The chemical problem here is a split personality. The site on this target combines a strand of small and medium hydrophobic residues with neighbouring loops rich in lysine and arginine, plus one acidic residue at the strand's end. A binder has to offer a greasy, well-fitted surface to the first part and suitable polar or charged partners to the second, without burying a charge that has no partner. The target is the YtkA-like domain-containing protein from *Paenibacillus ginsengarvi*, and the binder is a 68-residue minibinder.

Target sequence: MYAVSIESPEQIKIKEVFSMTATLLNSSSNRVAIRHASKLFKFIIKDSKGKRVNVIAMADVGKVGPFGTNETLTEQYEYKLESPGQYEVSAIAVFQIGDGEHQENYELETNKLVIEVMR

Starting binder sequence: QGSFDLGNYRVSYTPVRIKDDSGEVLYEYKFVARQKEDPGIRLYAEIFAKEEQLDEAIEAVKKEFLAL

The strand is Ile56 to Ala59, the positive loop residues include Lys49, Lys51 and Arg52, and the acid is Asp60. Every structure and every effect on binding described below is a structure prediction model's reasonable guess; nothing was measured.

The first candidate carried N8D in a loop, F48H on strand 4 and E64A on helix 1. The starting design was not placed reliably on the target, so the old residues' contacts can't be described. This candidate ranked far better in the prediction and became the parent. The binder's His48 now lay against the target's Arg52, and Ala64 sat lightly near Val55 and Ala57. Removing a charge beside those hydrophobic residues probably suited them, but the three mutations can't be separated.

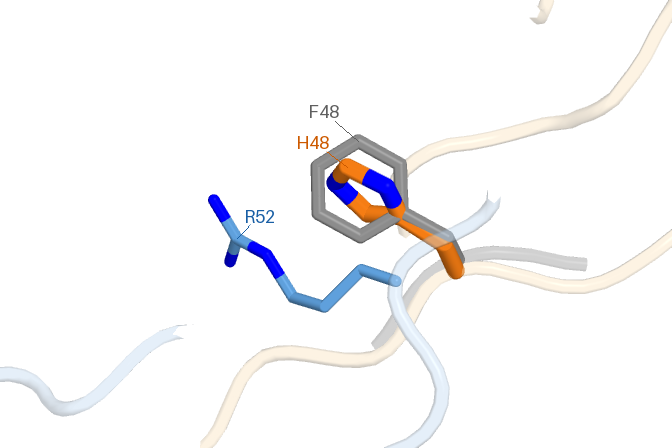
Close-up of F48H with the target's Arg52; the old side chain is gray, the new one orange and the target blue. Only one of the repeated predictions is pictured each time, with dashes for its possible hydrogen bonds; the discussion ignores those that don't recur across predictions.

Next came S3E on strand 1 and Q53E in a loop. Ser3 had no lasting target contact, and Gln53 only grazed the target's Lys51. The pair came out ahead in the prediction and was carried forward. Glu53 formed a salt bridge with Lys51, while Glu3 still touched nothing steadily. The likely reason is the new negative charge opposite a lysine, though S3E was not tested alone.

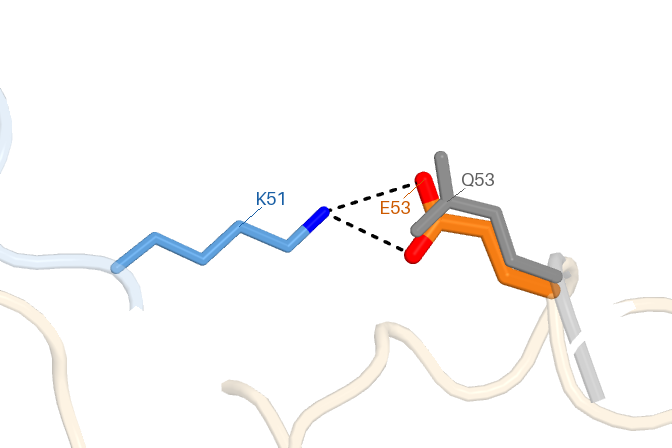
Close-up of Q53E with the target's Lys51.

The next candidate combined Y44V and E46R, both on strand 4. Tyr44 shared a backbone-to-backbone hydrogen bond with the target's Met58. Glu46 paired its charge with Lys42 and Arg52, lay against Arg52 and Ile56, and bonded to Ile56 through the backbone. By the score it was far inferior, and the parent stayed. The model no longer found a trustworthy placement. An arginine facing Lys42 and Arg52 would be expected to repel them, but Y44V may have contributed.

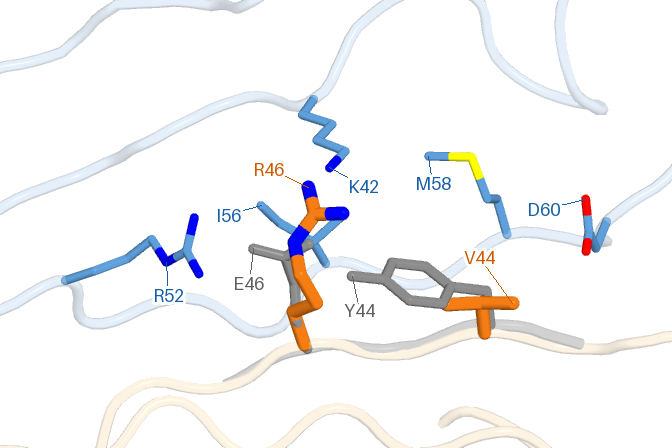
Close-up of Y44V and E46R laid onto the earlier design's pose, with Lys42, Arg52, Ile56, Met58 and Asp60.

R42K and E46V were then tried together. The binder's Arg42 held the target's Asp60 by a salt bridge, side-chain packing and a backbone hydrogen bond; Glu46 had the contacts just described. This was predicted to be very harmful, so the parent was kept. Again the binding pose became unreliable. Valine can't answer the positive charges near position 46, which may be the larger loss, since lysine at least keeps Arg42's charge.

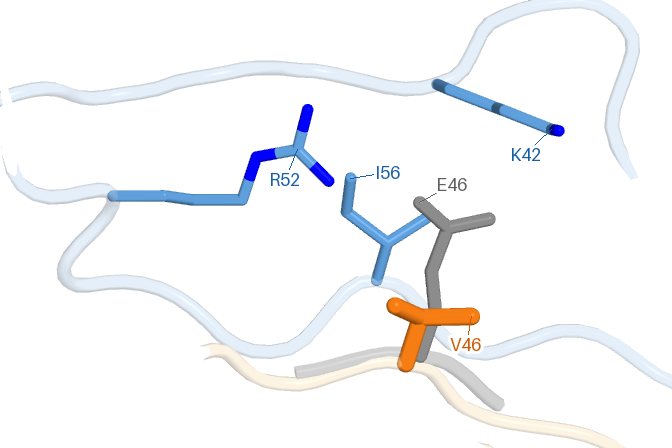
Close-up of E46V with Lys42, Arg52 and Ile56.

D21E and E46A followed. The loop residue Asp21 lay against the target's Lys49 and shared a backbone hydrogen bond with it, and Glu46 still served Lys42, Arg52 and Ile56. The candidate fell far behind in the prediction, leaving the parent in place. No dependable pose remained to read contacts from. Alanine's lack of charge is a plausible cause, as D21E preserved the acid, but the two were not separated.

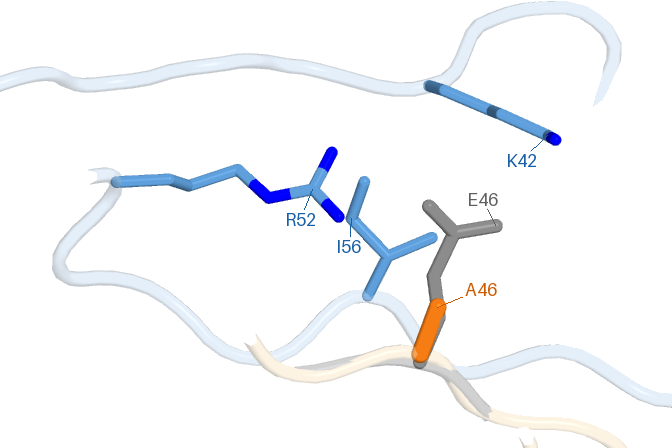
Close-up of E46A laid onto the earlier design's pose, with Lys42, Arg52 and Ile56.

Another candidate paired E28D on strand 3 with L68H at the C-terminal end. Glu28 made a salt bridge with the target's Arg52, and Leu68 rested on Met58. It ranked far worse, and the parent was unchanged. Asp28 lost its steady contact, His68 only brushed Ala57, and Asp21 let go of Lys49, although Glu56 gained a salt bridge with Lys51. Swapping a greasy side chain for a more polar one beside Met58 probably hurt.

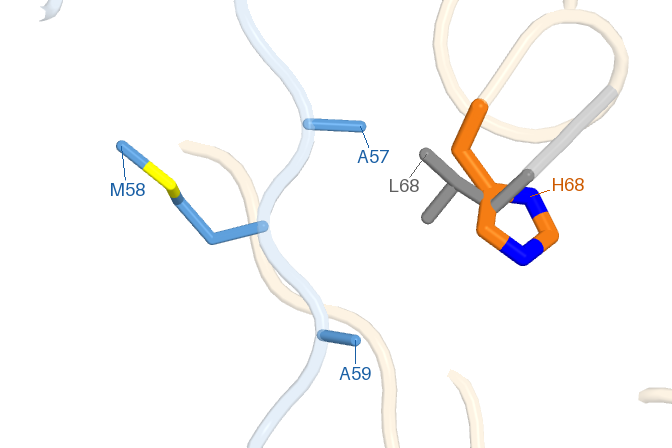
Close-up of L68H with Ala57, Met58 and Ala59.

D20G, L43I and A45V were made together. Asp20, on strand 2, sat at the edge of Lys49; on strand 4, Leu43 packed against the target's Ala59 and Ala45 against Ala57. The trio was strongly harmful by prediction and was dropped. The interface could no longer be modelled with confidence. All three changed side-chain size or shape, and D20G also removed a negative charge near a lysine, so the cause can't be narrowed further.

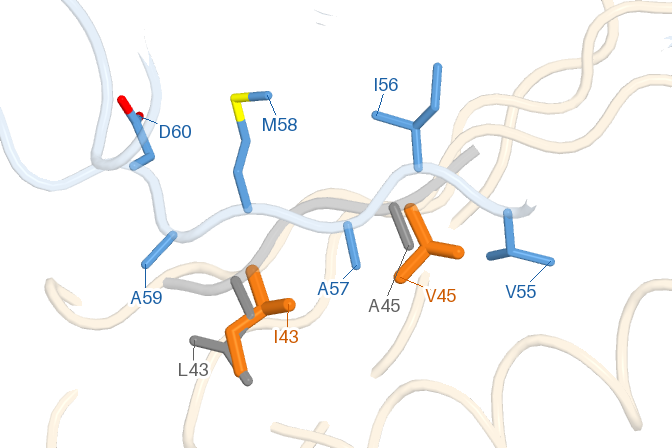
Close-up of L43I and A45V with Val55, Ile56, Ala57, Met58, Ala59 and Asp60.

A64L and L68G came next. Ala64 lightly touched the target's Val55 and Ala57, and Leu68 covered Met58. The score put this candidate far behind, and the parent held its place. The predicted pose was lost. Glycine leaves Met58 without a hydrophobic partner, while leucine at 64 may be too bulky for its spot; either could explain the result.

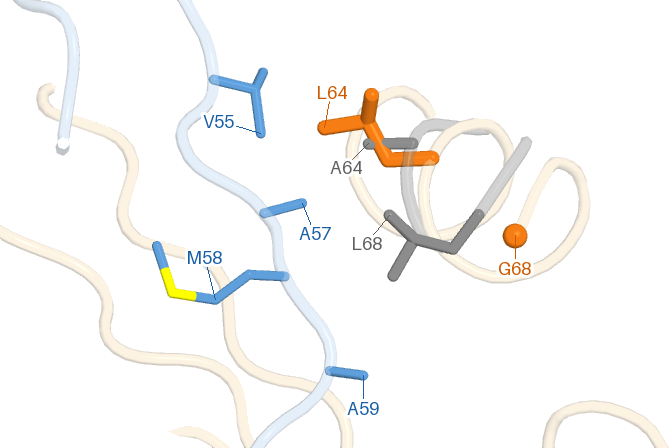
Close-up of A64L and L68G laid onto the earlier design's pose, with Val55, Ala57, Met58 and Ala59.

The next pair was E46D and E53P. Glu46 still bridged to Lys42 and Arg52, and Glu53 to Lys51. Together they ranked far worse, so neither was carried forward. The model gave no pose worth trusting. Because E46D kept the acid and E53P discarded one, the proline is the likelier culprit, though this candidate alone can't prove it.

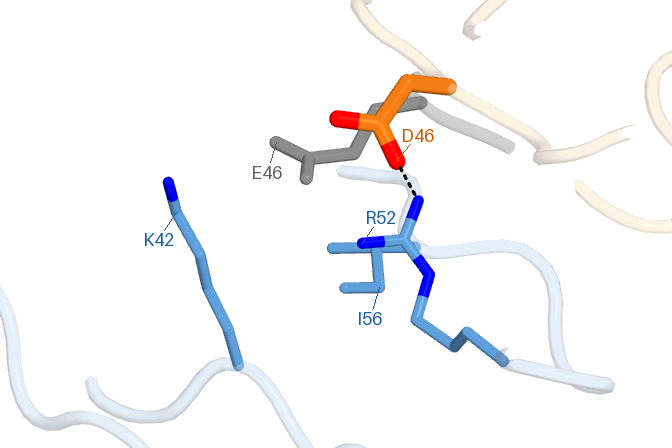
Close-up of E46D with Lys42, Arg52 and Ile56.

E28G, R42A and A60E formed another candidate. Glu28 bridged to Arg52, Arg42 gripped Asp60, and Ala60 on helix 1 just reached the target's Val55. The outcome was far inferior by the score, and the parent remained. The complex was no longer placed convincingly. Two charged partners had been removed and a charge added near a hydrophobic residue, all plausible faults that can't be ranked here.

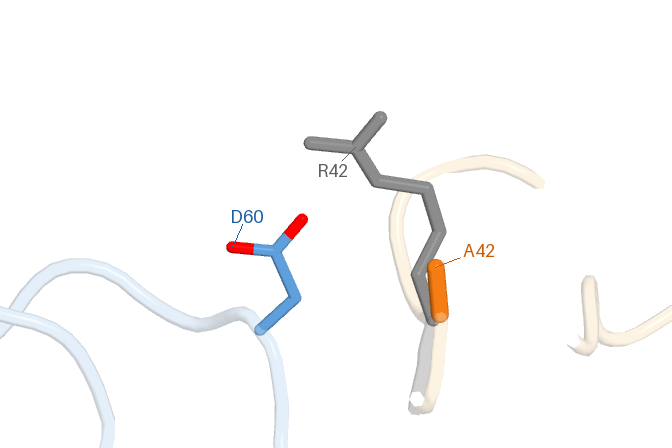
Close-up of R42A laid onto the earlier design's pose, with Asp60.

Then came E28K, E46P and L68A. Their old residues supplied the acid near Arg52, the acid near Lys42 and Arg52, and the greasy cover on Met58. This was predicted to be severely harmful and went no further. Confidence in the pose collapsed. Proline lacks the backbone N–H that other residues have, and lysine puts like charge near Arg52, so several losses probably added up.

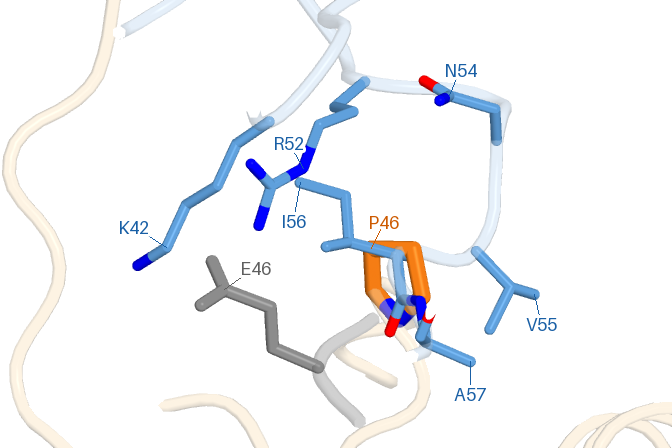
Close-up of E46P laid onto the earlier design's pose, with Lys42, Arg52, Asn54, Val55, Ile56 and Ala57.

H48T and L68S were tested as a pair. His48 hydrogen-bonded to Arg52 and lay against it; Leu68 packed on Met58. The candidate ended far behind in the prediction, and the parent stood. Thr48 made no lasting contact, Ser68 merely skimmed Ala57, and Glu46 lost its packing on Ile56. Both replacements are smaller, which fits the lost contact area.

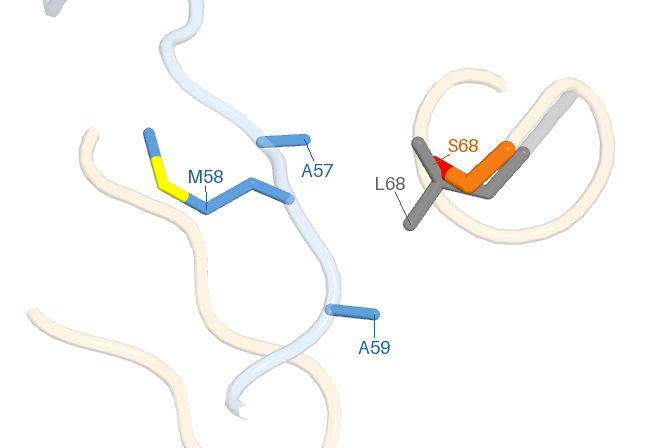
Close-up of L68S with Ala57, Met58 and Ala59.

L6F on strand 1 was combined with a second use of E46D. Leu6 had no steady target contact, while Glu46 bridged to Lys42 and Arg52. This candidate was superior by the score and became the new parent. Asp46 kept the Arg52 salt bridge and the backbone bond to Ile56 but gave up Lys42, and Glu28 lost its bridge to Arg52. The contacts don't explain the gain; Phe6 touched nothing steadily either.

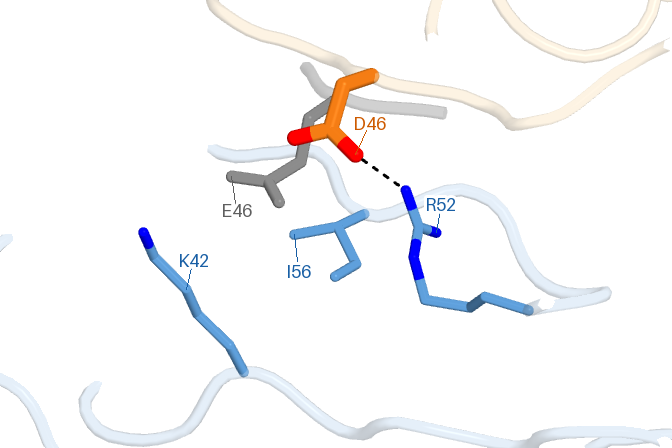
Close-up of E46D with Lys42, Arg52 and Ile56.

D46E, which restored the glutamate, was tried with K50T. Asp46 bridged to Arg52, and the loop residue Lys50 had no steady contact. It ranked worse, and the parent with Asp46 was kept. Glu46 regained Lys42, and Glu28 regained Arg52, yet Asp20 lost its packing on Lys49. More salt bridges did not mean a better rank, and the contacts leave the reason open.

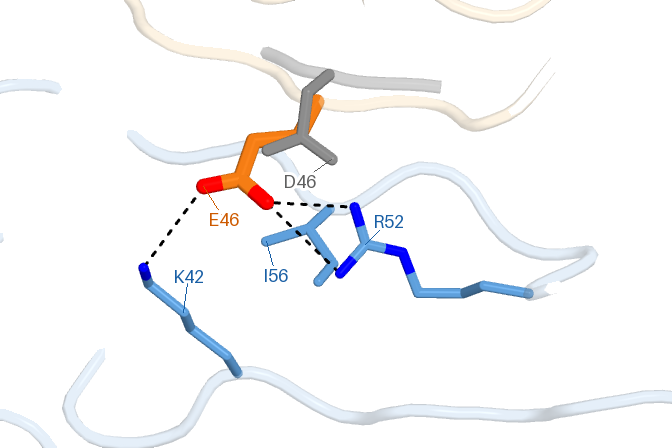
Close-up of D46E with Lys42, Arg52 and Ile56.

A49H on strand 4 and L68F followed. Ala49 only skirted the target's Lys51, and Leu68 packed on Ala57 and Met58. The pair was predicted to be highly harmful, so the parent was retained. Phe68 actually covered Ala57, Met58 and Ala59, while His49 had no steady contact. The wider greasy contact didn't rescue the candidate; a poor fit of the bulkier side chains is possible but not shown.

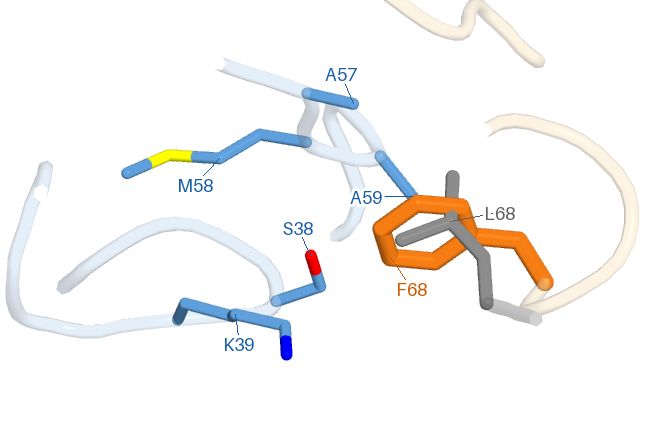
Close-up of L68F with Ser38, Lys39, Ala57, Met58 and Ala59.

S22D, E28D and D46E were then made together. Ser22 and Glu28 lay only near Lys49 and Arg52, respectively, and Asp46 bridged to Arg52. The result was level with the parent, harmless in the prediction, and was not carried forward. Asp22 bridged to Lys49, Asp28 to Arg52, and Glu46 to both Lys42 and Arg52. The added acids suited the positive surface, but perhaps at a cost that cancelled the benefit.

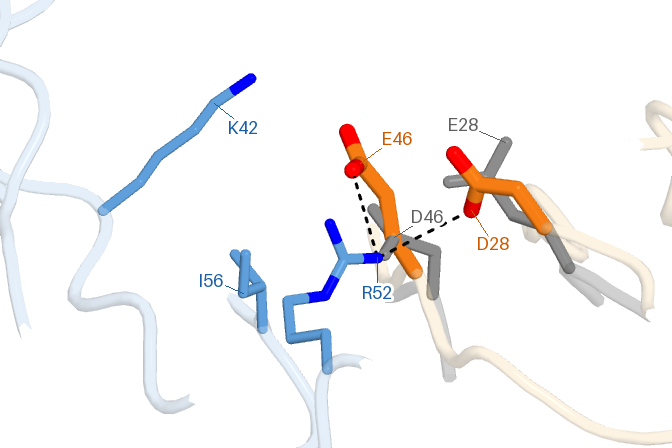
Close-up of E28D and D46E with Lys42, Arg52 and Ile56.

D20Y and E24R changed strands 2 and 3. Asp20 packed on the target's Lys49, and Glu24 made slight contact with it. The candidate was far inferior by the score, and the parent stayed put. Tyr20 shifted to a faint touch on Gly50, Arg24 bonded to the backbone of Lys49, and Asp21 lost its hold there. Replacing two acids beside a lysine, one with a positive charge, probably weakened the electrostatics.

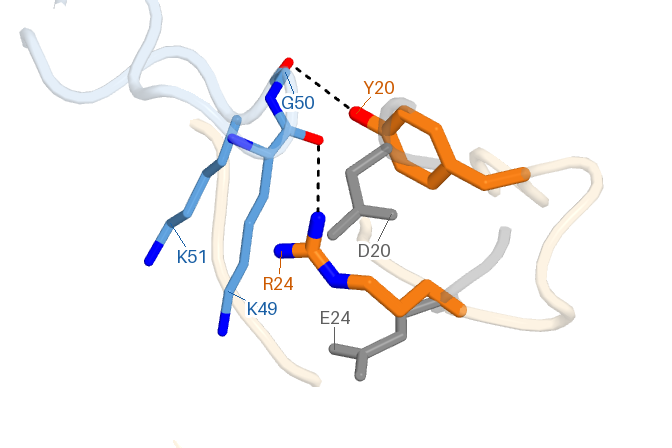
Close-up of D20Y and E24R, the old binder laid onto the new pose, with Lys49, Gly50 and Lys51.

D20S and D21R were paired as well. Asp20 packed on Lys49; Asp21 did too, with a backbone hydrogen bond. Together they came out behind in the prediction, and the parent was kept. Ser20 lost steady contact, whereas Arg21 retained the Lys49 contacts and added a bond to the backbone of Ser48. Losing negative charge near Lys49 likely outweighed that extra bond.

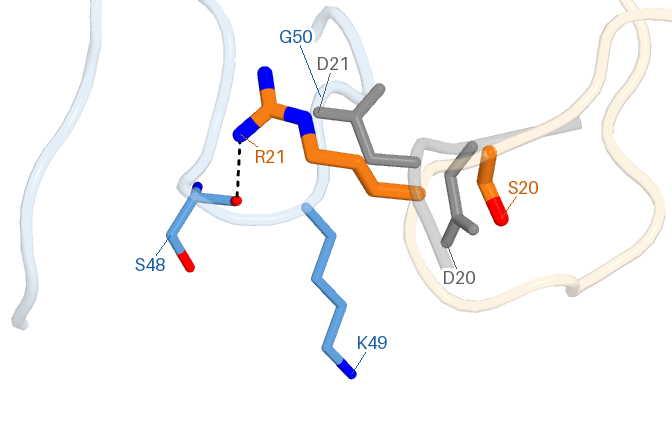
Close-up of D20S and D21R with Ser48, Lys49 and Gly50.

The best design overall was therefore the parent that paired Phe6 with Asp46, predicted to rank far above the starting point.

Best binder sequence: QGEFDFGDYRVSYTPVRIKDDSGEVLYEYKFVARQKEDPGIRLYADIHAKEEELDEAIEAVKKAFLAL

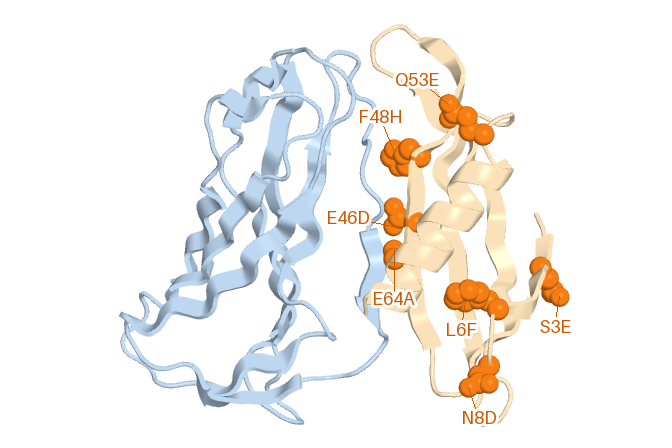
The whole final complex, target pale blue and binder pale orange, with side chains that differ from the start as orange spheres.

What the predictions favor is a binder whose strand 4 carries the core of the interface. Position 46 wants an acid for Arg52: arginine, valine, alanine and proline all appeared in failed candidates, while the choice between Asp and Glu remains unsettled. Position 42 favors arginine for Asp60, since lysine and alanine both failed, though always in company. Leu43, Ala45 and Ile47 offer hydrophobic contact to Ala59, Ala57 and Val55; the first two were altered only together, and Ile47 never was. His48 suits Arg52 better than threonine seemed to, with the same caveat.

At the edges, Leu68 is the favored cover for Ala57 and Met58: histidine, glycine, alanine, serine and phenylalanine all sat in losing combinations. A small Ala64 fits near Val55. Acids at 20, 21 and 53 suit Lys49 and Lys51, and an acid at 28 is useful but its contact with Arg52 is not essential. The things to avoid are positive charge facing the target's lysines and arginine, proline at 46 or 53, and polar or poorly sized side chains against the hydrophobic strand. Extra salt bridges alone are no guarantee of a better prediction.